Nanobody variants against a bacterial HNH endonuclease

A tyrosine on one of the target's helices, flanked by lysines, marked the site studied here. The target was a bacterial HNH endonuclease, possibly a single domain of the protein, and the binder was a nanobody. All structures and binding changes were computed by structure prediction, and none was measured.

Target sequence: MDSIIENEINKDPSLTNTEREQLIKSRVGQGKFRESLIKYWKKCSITGCGKVDTLRASHIKPWKDSNHNERLDVFNGLLLTPNLDVLFDKGLISFDKFGGIIVSKDLTKVDLNALGISKSIKIDLAPEHEKYMSWHRENIYCSG

Starting nanobody: EVQLVESGGGLVQAGGSLRLSCVASGIDIGDKRFAWYRQPPGNERDWVATIFEDDTFYADSVKGRFTVSRDNAKNTLYLQMNSLEPEDTATYYCWDGREHIWGQGTLVTVSS

Folding the sequences together gives this model.
């Protein structure tokens, strides 16, 4: 996997050597992050869906706001179905320090039913998730 | 009621080894995510290692020196600590995030 990605980037004549090196590190790092999240969560962090090929590796503190170490930190991530990934990324849901779901007022009762979201959802957050999840609550989550 | 009880701490010289145990009651550890943490004197708790099924994760400061494992028949989680350094001095806790349960901790002191 990593060598295939490196070959494709190395063949791109539009990139400088510096740009090429940075892109390779980014793409290889995202693959490593996904692999570690799959080992850590095994299934969707919220629903328990085990069809891993359908799940997204989701940074809690977004990649663009994270330093190099945070981007690869398994505790900076959830493994989510695509719809839950979008809700989390848009700040329509977040989690408290004990893993209890926090739901924006912008999601109506009808929306929650249609999405299968219960306000009693609790996920297995480790203490190491909290530095990232508190950032998400403060910077991404919109209570509505 | 879920309880976690750590043991095996003590005084050891730098370069030495210890094995910590965490006995669980009220919960079957075989299908759960468990972790070891440590709290150095005067500092906050630091993550050390996590085990879930056959997968293990380690903090950079302990990689290659510490090994987490479990024995489902004894309902016990282990932390094998090798090549101990004075910086490893801490109270070590096991932790179950699902139940949010901490053990009472076991003190490890590494002397130079």
């Amino acid at each position: 996997m990593d060598s295939i990605i490196e070959n494709e980037i190395n063949k791109d004549p539009s990139l400088t050597n510096t740009e090429r090196e940075q892109l390779i590190k980014s793409r290889v790092g995202q693959g490593k992050f996904r692999e570690s999240l799959i080992k850590y969560w095994k299934k969707c962090s919220i629903t328990g869906c085990g069809k891993v090929d359908t799940l997204r590796a989701s940074h809690i503190k977004p990649w663009k706001d994270s330093n190099h170490n945070e981007r690869l930190d398994v505790f900076n991530g959830l493994l989510l179905t695509p719809n839950l990934d979008v809700l989390f990324d848009k700040g329509l849901i977040s989690f408290d320090k004990f893993g209890g779901i926090i739901v924006s007022k912008d999601l109506t009762k009808v929306d929650l039913n249609a999405l299968g979201i219960s306000k009693s959802i609790k996920i297995d957050l480790a203490p190491e998730h909290e530095k990232y999840m508190s950032w998400h609550r403060e910077n991404i989550y919109c209570s509505g | 009621e879920v309880q976690l009880v750590e043991s095996g701490g003590g005084l050891v010289q730098a370069g030495g080894s210890l094995r910590l145990s965490c006995v669980a009651s009220g919960i079957d550890i075989g299908d759960k995510r468990f972790a070891w943490y440590r709290q150095p004197p005067g500092n906050e708790r630091d993550w050390v290692a996590t085990i879930f099924e056959d997968d293990t994760f380690y903090a950079d400061s302990v990689k290659g020196r510490f090994t987490v494992s479990r024995d489902n028949a004894k309902n016990t989680l282990y932390l094998q600590m090798n090549s101990l350094e004075p910086e490893d001095t801490a109270t070590y806790y096991c932790w179950d995030g699902r139940e949010h349960i901490w053990g009472q901790g076991t003190l490890v002191t590494v002397s130079s």

Residues were numbered sequentially along each chain, not by an antibody scheme. Every replacement was made in the binder, and each variant was built on and compared with the template, meaning the best design up to that point.

In the starting model, the binder's CDR1 and CDR2 met the target's Lys39, Tyr40 and Lys42. CDR3 reached the target's Phe98 and the stretch from Asp124 to Pro127. The framework residues Tyr37, Trp47 and Trp102 together covered the target's Phe75, Pro127 and Glu128.

Variant 1. Phe57Arg replaced a CDR2 ring that lay against the target's Lys39 and Tyr40. With Phe57Arg introduced, the predicted affinity for the target fell sharply. The model could no longer place the binder with confidence. A phenyl ring suits both a tyrosine and the hydrocarbon stem of a lysine, whereas arginine probably gave up that fit and brought positive charge to an already basic patch.

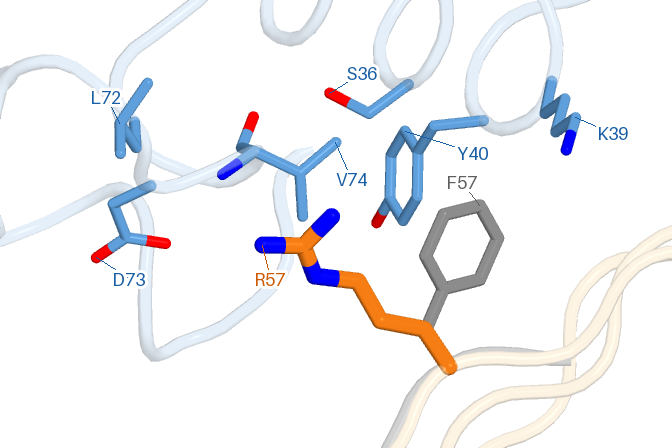
Phe57Arg near the target's Lys39, Tyr40 and Val74, overlaid on the template's pose, with the old side chain in gray, the new one in orange and target residues in blue. The close-ups each come from a single predicted structure, whose polar contacts are dashed; the description keeps to bonds found in a majority of the models.

Variant 2. Arg33Tyr, Phe57Asn and Trp95Leu were made together. In CDR1, Arg33 had rested on the target's Tyr40, hydrogen-bonded to its backbone and formed a salt bridge with Asp124. Phe57 had covered Lys39 and Tyr40, and Trp95 in CDR3 had covered Ala126 and Pro127. This variant was predicted to bind the target much worse, and it gave no reliable pose. A charge and two aromatic contacts were removed at once, so their shares could not be separated.

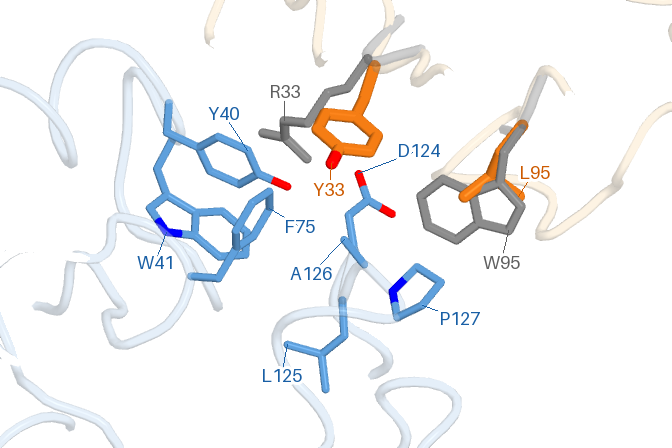
Arg33Tyr and Trp95Leu, overlaid on the template's pose, near the target's Tyr40, Asp124, Ala126 and Pro127.

Variant 3. Arg33Trp changed only the arginine that linked the target's Tyr40 and Asp124. Modelled engagement of the target was greatly reduced relative to the template, and the binder's position became uncertain. Tryptophan can lie against a tyrosine, but it is rigid, bulky and uncharged. It probably could not reproduce the way arginine's slender chain delivered a hydrogen bond to the target's backbone.

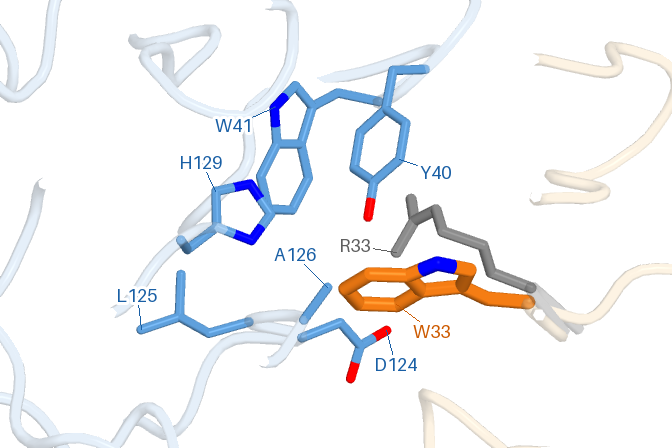
Arg33Trp, overlaid on the template's pose, beside the target's Tyr40, Trp41 and Asp124.

Variant 4. Phe52Leu, Asp55Thr and Arg98Ile spanned CDR2 and CDR3. Phe52 had touched the target's Tyr40 and Lys42, Asp55 had touched Lys39 and paired with Lys42, and Arg98 had paired with Asp124. Predicted binding went down, and no dependable arrangement emerged. The loss of two salt bridges was a plausible cause, although the smaller side chain at position 52 may also have mattered.

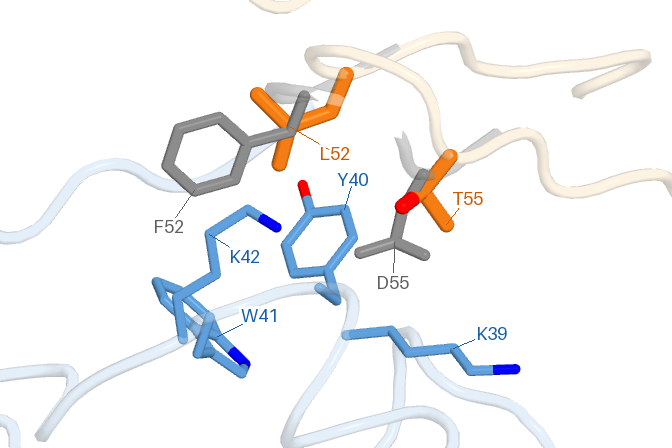
Phe52Leu and Asp55Thr beside the target's Lys39, Tyr40 and Lys42.

Variant 5. Gly97Ala added a methyl group at a CDR3 position that had no stable contact with the target. With this replacement, the predicted affinity rose, and the variant became the template. Ala97 sat against the target's Asp124, as Arg33 now did too. The binder's Thr50 reached Tyr40 and its Glu53 formed a salt bridge with Lys43, while Asp55 lost contact with Lys39. The methyl group may have filled a small gap and steadied the loop, since alanine allows fewer backbone conformations than glycine.

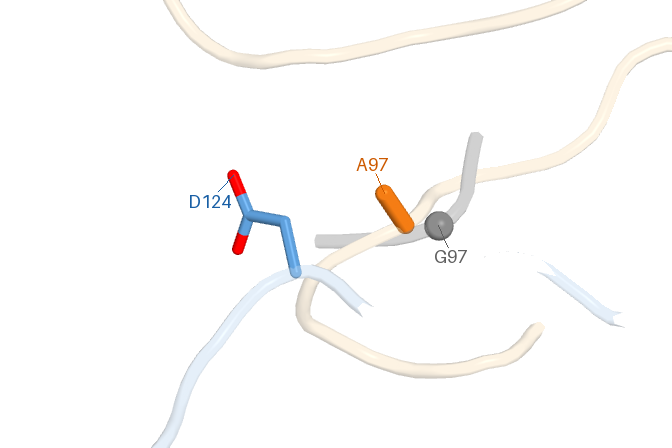
Gly97Ala next to the target's Asp124.

Variant 6. Glu53Leu, Phe57Asn and Ala97Glu were combined. Glu53 had paired with the target's Lys43, Phe57 had lain against Lys39, Tyr40 and Val74, and Ala97 had touched Asp124. The variant was predicted to bind far worse, with no trustworthy pose. A glutamate beside the target's Asp124 would be expected to repel it, but the lost ring and salt bridge were equally plausible causes.

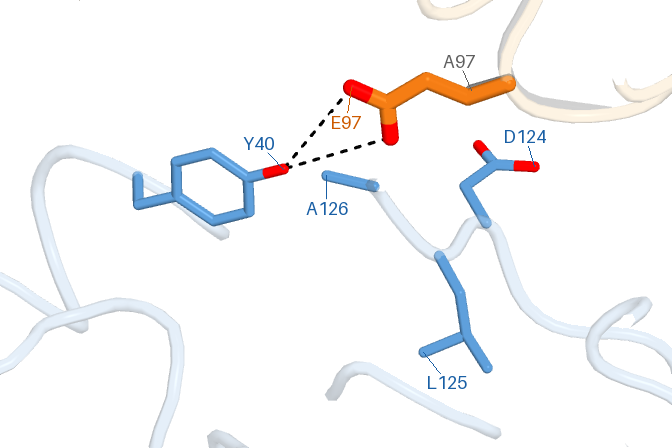
Ala97Glu near the target's Tyr40, Asp124, Leu125 and Ala126.

Variant 7. This variant carried Thr50Tyr, Asp55Gln and Arg98Tyr. Thr50 had touched the target's Tyr40, and Asp55 had paired with Lys42. Arg98 had bridged to Asp124 and had also leaned on and hydrogen-bonded to Lys122. Computed engagement dropped far below the template's, and the model did not settle on a pose. The same two charge pairs were removed as in variant 4, and the large ring at position 50 may also have crowded the target's Tyr40.

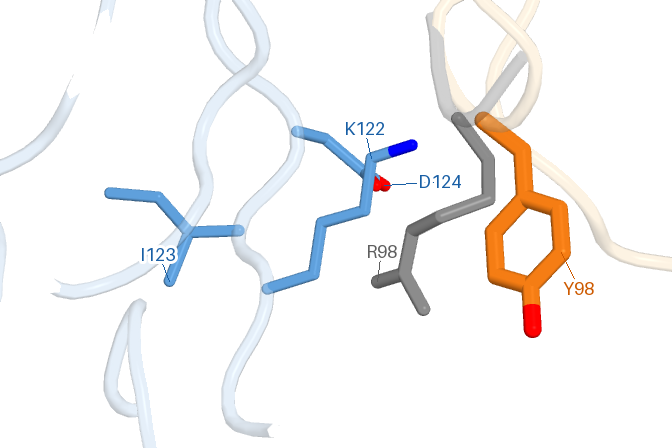
Arg98Tyr, overlaid on the template's pose, beside the target's Lys122, Ile123 and Asp124.

Variant 8. Arg33Ser, Phe57Asn and Ala97Val were introduced together. Arg33 had contacted the target's Tyr40, Trp41 and Asp124, Phe57 had covered Lys39, Tyr40 and Val74, and Ala97 had adjoined Asp124. Predicted binding went down steeply, leaving the binder without a well-defined position. Two long side chains around the target's Tyr40 had become short and polar, which probably stripped much of its cover. The result therefore said little about valine at position 97.

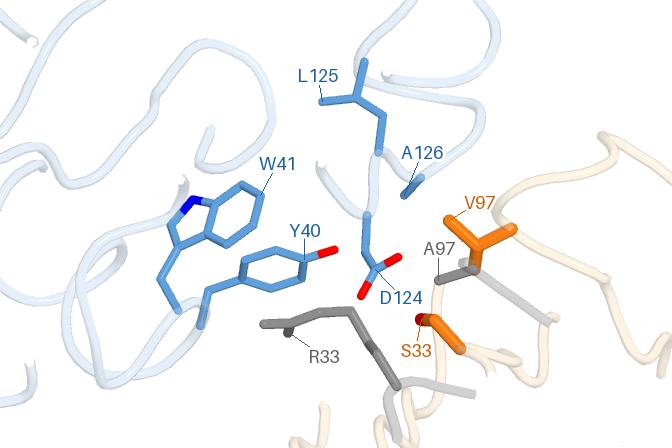
Arg33Ser and Ala97Val near the target's Tyr40, Trp41 and Asp124.

Variant 9. Glu53Asp shortened, by one methylene group, the CDR2 side chain that paired with the target's Lys43. With Glu53Asp introduced, the predicted affinity fell by a wide margin. Asp53 rested against Lys42 and made no salt bridge with Lys43, perhaps because it could not reach. That hardly explained so large a drop, since the starting design had also lacked this bridge.

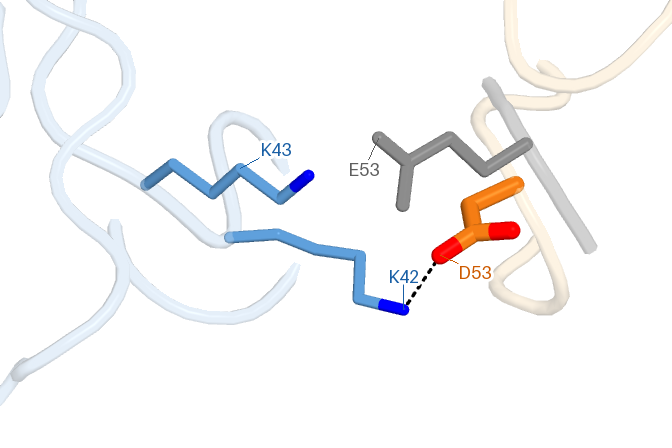
Glu53Asp beside the target's Lys42 and Lys43.

Variant 10. Thr56Leu altered a CDR2 residue that made no lasting contact with the target. The variant was predicted to bind worse. Leu56 also stayed clear of the target, so the contacts offered no explanation. An indirect effect on the binder's neighbouring Asp55 and Phe57 was possible.

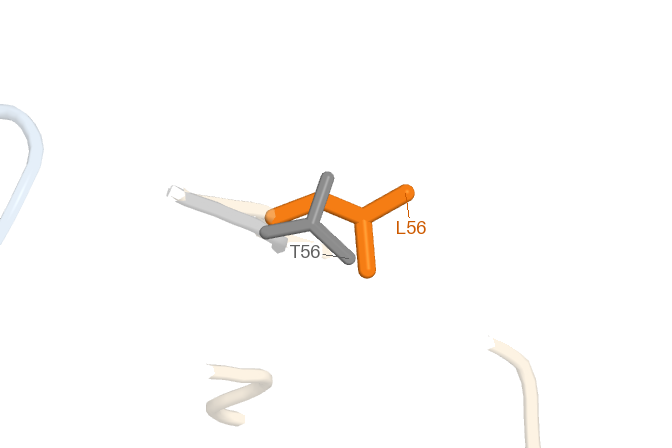
Thr56Leu, with no target residue close enough to be drawn.

Variant 11. His100Gly removed a CDR3 side chain that lay against the target's Phe98 and Leu125 and hydrogen-bonded to the Phe98 backbone. Modelled engagement was reduced relative to the template. Gly100 made no stable contact. Elsewhere, Asp55 regained the target's Lys39, but the Glu53 bridge to Lys43 disappeared, as did the packing of Thr50 on Tyr40 and of Arg33 on Asp124. Position 100 appeared to need a side chain that could reach the target's loops, and glycine may also have loosened CDR3.

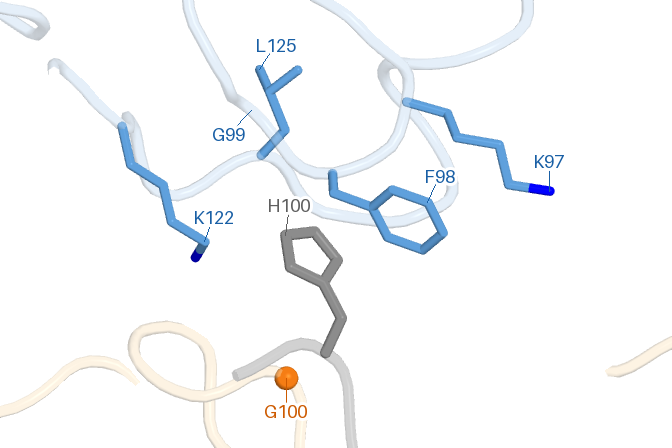
His100Gly near the target's Lys97, Phe98 and Leu125.

Variant 12. Thr56Ser, Ala97Pro and His100Arg were made together. Thr56 had lain outside the interface, Ala97 had touched the target's Asp124, and His100 had engaged Phe98 and Leu125. Predicted binding went down heavily, and the pose was unreliable. Proline restricts the backbone and lacks an amide hydrogen, so it may have distorted CDR3, but none of the three replacements was tested alone.

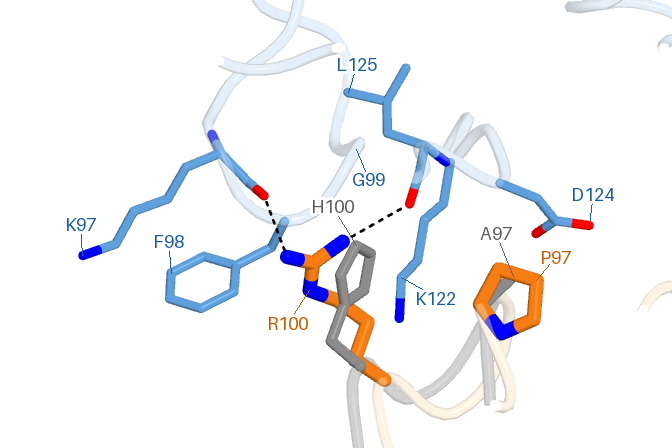
Ala97Pro and His100Arg near the target's Lys97, Phe98, Asp124 and Leu125.

Variant 13. Ile29Val and Glu99Ser changed two residues with no persistent target contact, and His100Arg replaced the histidine that met the target's Phe98 and Leu125. With these introduced, the predicted affinity rose, and all three were carried into the new template. Arg100 lay against Phe98 and hydrogen-bonded to the Leu125 backbone, while Val29 and Ser99 remained out of contact. Asp55 touched Lys39 again, Thr50 left Tyr40, and Arg33 lost both its packing and its salt bridge with Asp124. Arginine's reach may have helped, as may the removal of an acidic residue from the loop facing Asp124, but no single replacement could be credited. The result did suggest that Arg100 alone had not caused the drop in variant 12.

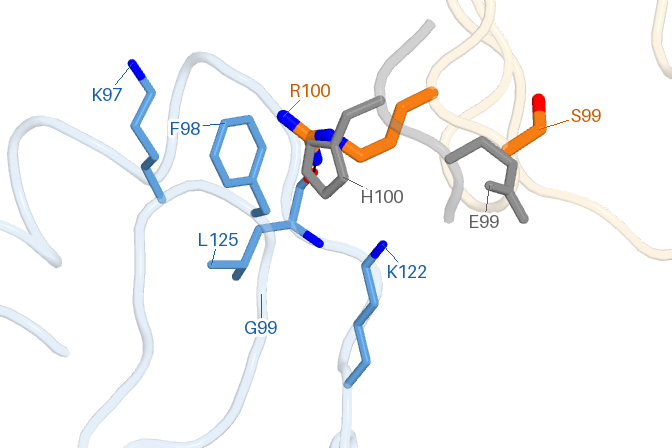
Glu99Ser and His100Arg near the target's Lys97, Phe98, Lys122 and Leu125.

Variant 14. Asp55Pro, Phe57Ser and Arg98His were combined. Asp55 had touched the target's Lys39 and paired with Lys42, Phe57 had covered Ser36, Lys39, Tyr40 and Val74, and Arg98 had rested on Asp124. The variant was predicted to bind much worse. Pro55 had no stable partner, Ser57 only grazed Tyr40, and His98 hydrogen-bonded through its backbone to Lys122. CDR2 had lost much of its hold on the target's helix, which probably contributed, although the change at position 98 could not be excluded.

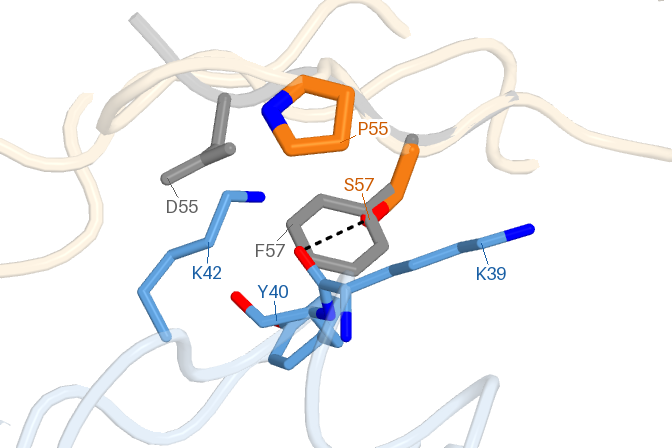
Asp55Pro and Phe57Ser beside the target's Lys39, Tyr40 and Lys42, with the template overlaid on the variant's pose.

Variant 15. Lys32Arg kept the positive charge at a CDR1 position that had no regular contact with the target. Computed engagement improved relative to the template, and the replacement was retained. Arg32 also stayed off the target, and Asp55 stopped packing against Lys42 while keeping its salt bridge. These contacts did not account for the gain, which may have come from a subtle effect on the loop carrying Arg33.

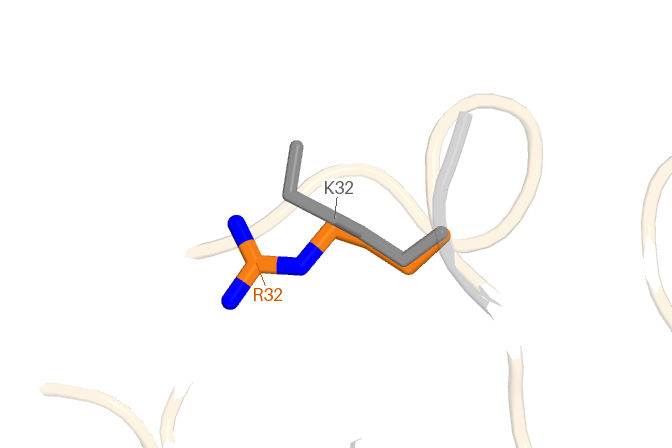
Lys32Arg, with no target residue near enough to be shown.

Variant 15 was the best design overall, carrying Ile29Val, Lys32Arg, Gly97Ala, Glu99Ser and His100Arg. It was predicted to bind far better than the starting nanobody, and its interface was modelled with confidence.

Final nanobody: EVQLVESGGGLVQAGGSLRLSCVASGIDVGDRRFAWYRQPPGNERDWVATIFEDDTFYADSVKGRFTVSRDNAKNTLYLQMNSLEPEDTATYYCWDARSRIWGQGTLVTVSS

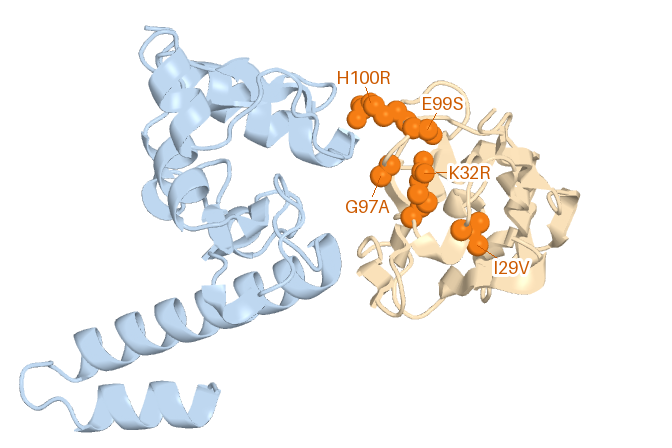
The whole final complex, with the target in pale blue, the binder in pale orange and the side chains that differ from the start as orange spheres.

The predictions favored a binder that enclosed the target's Tyr40 with arginine at position 33 and phenylalanine at position 57. In the final model, Arg33 touched Tyr40 and Trp41 and hydrogen-bonded to the Tyr40 backbone, while Phe57 covered Lys39, Tyr40 and Val74. Every variant that changed either residue was predicted to bind far worse. Beside them, the target's Lys42 was met by the binder's Phe52, Glu53 and Asp55. Glutamate was preferred to aspartate at position 53, and the evidence for Asp55 came only from combined replacements.

In CDR3, the models favored a small alanine at position 97 and a long, hydrogen-bonding side chain at position 100, where the final arginine lay on the target's Phe98 and bonded to the backbones of Lys97 and Leu125. The binder's Arg98 paired with Asp124, though it was never varied alone. Trp95 and the framework's Tyr37, Trp47 and Trp102 supplied aromatic cover for the target's Phe75 and Ala126 to Glu128, but the framework trio went untested.

The predictions argued against losing the ring at position 57, trading Arg33 for an aromatic residue, shortening Glu53 or reducing position 100 to glycine. Less directly, they disfavored removing the charges at positions 55 and 98 together, or enlarging position 97. Residues outside the interface also mattered, since Lys32Arg raised predicted binding and Thr56Leu lowered it without either touching the target.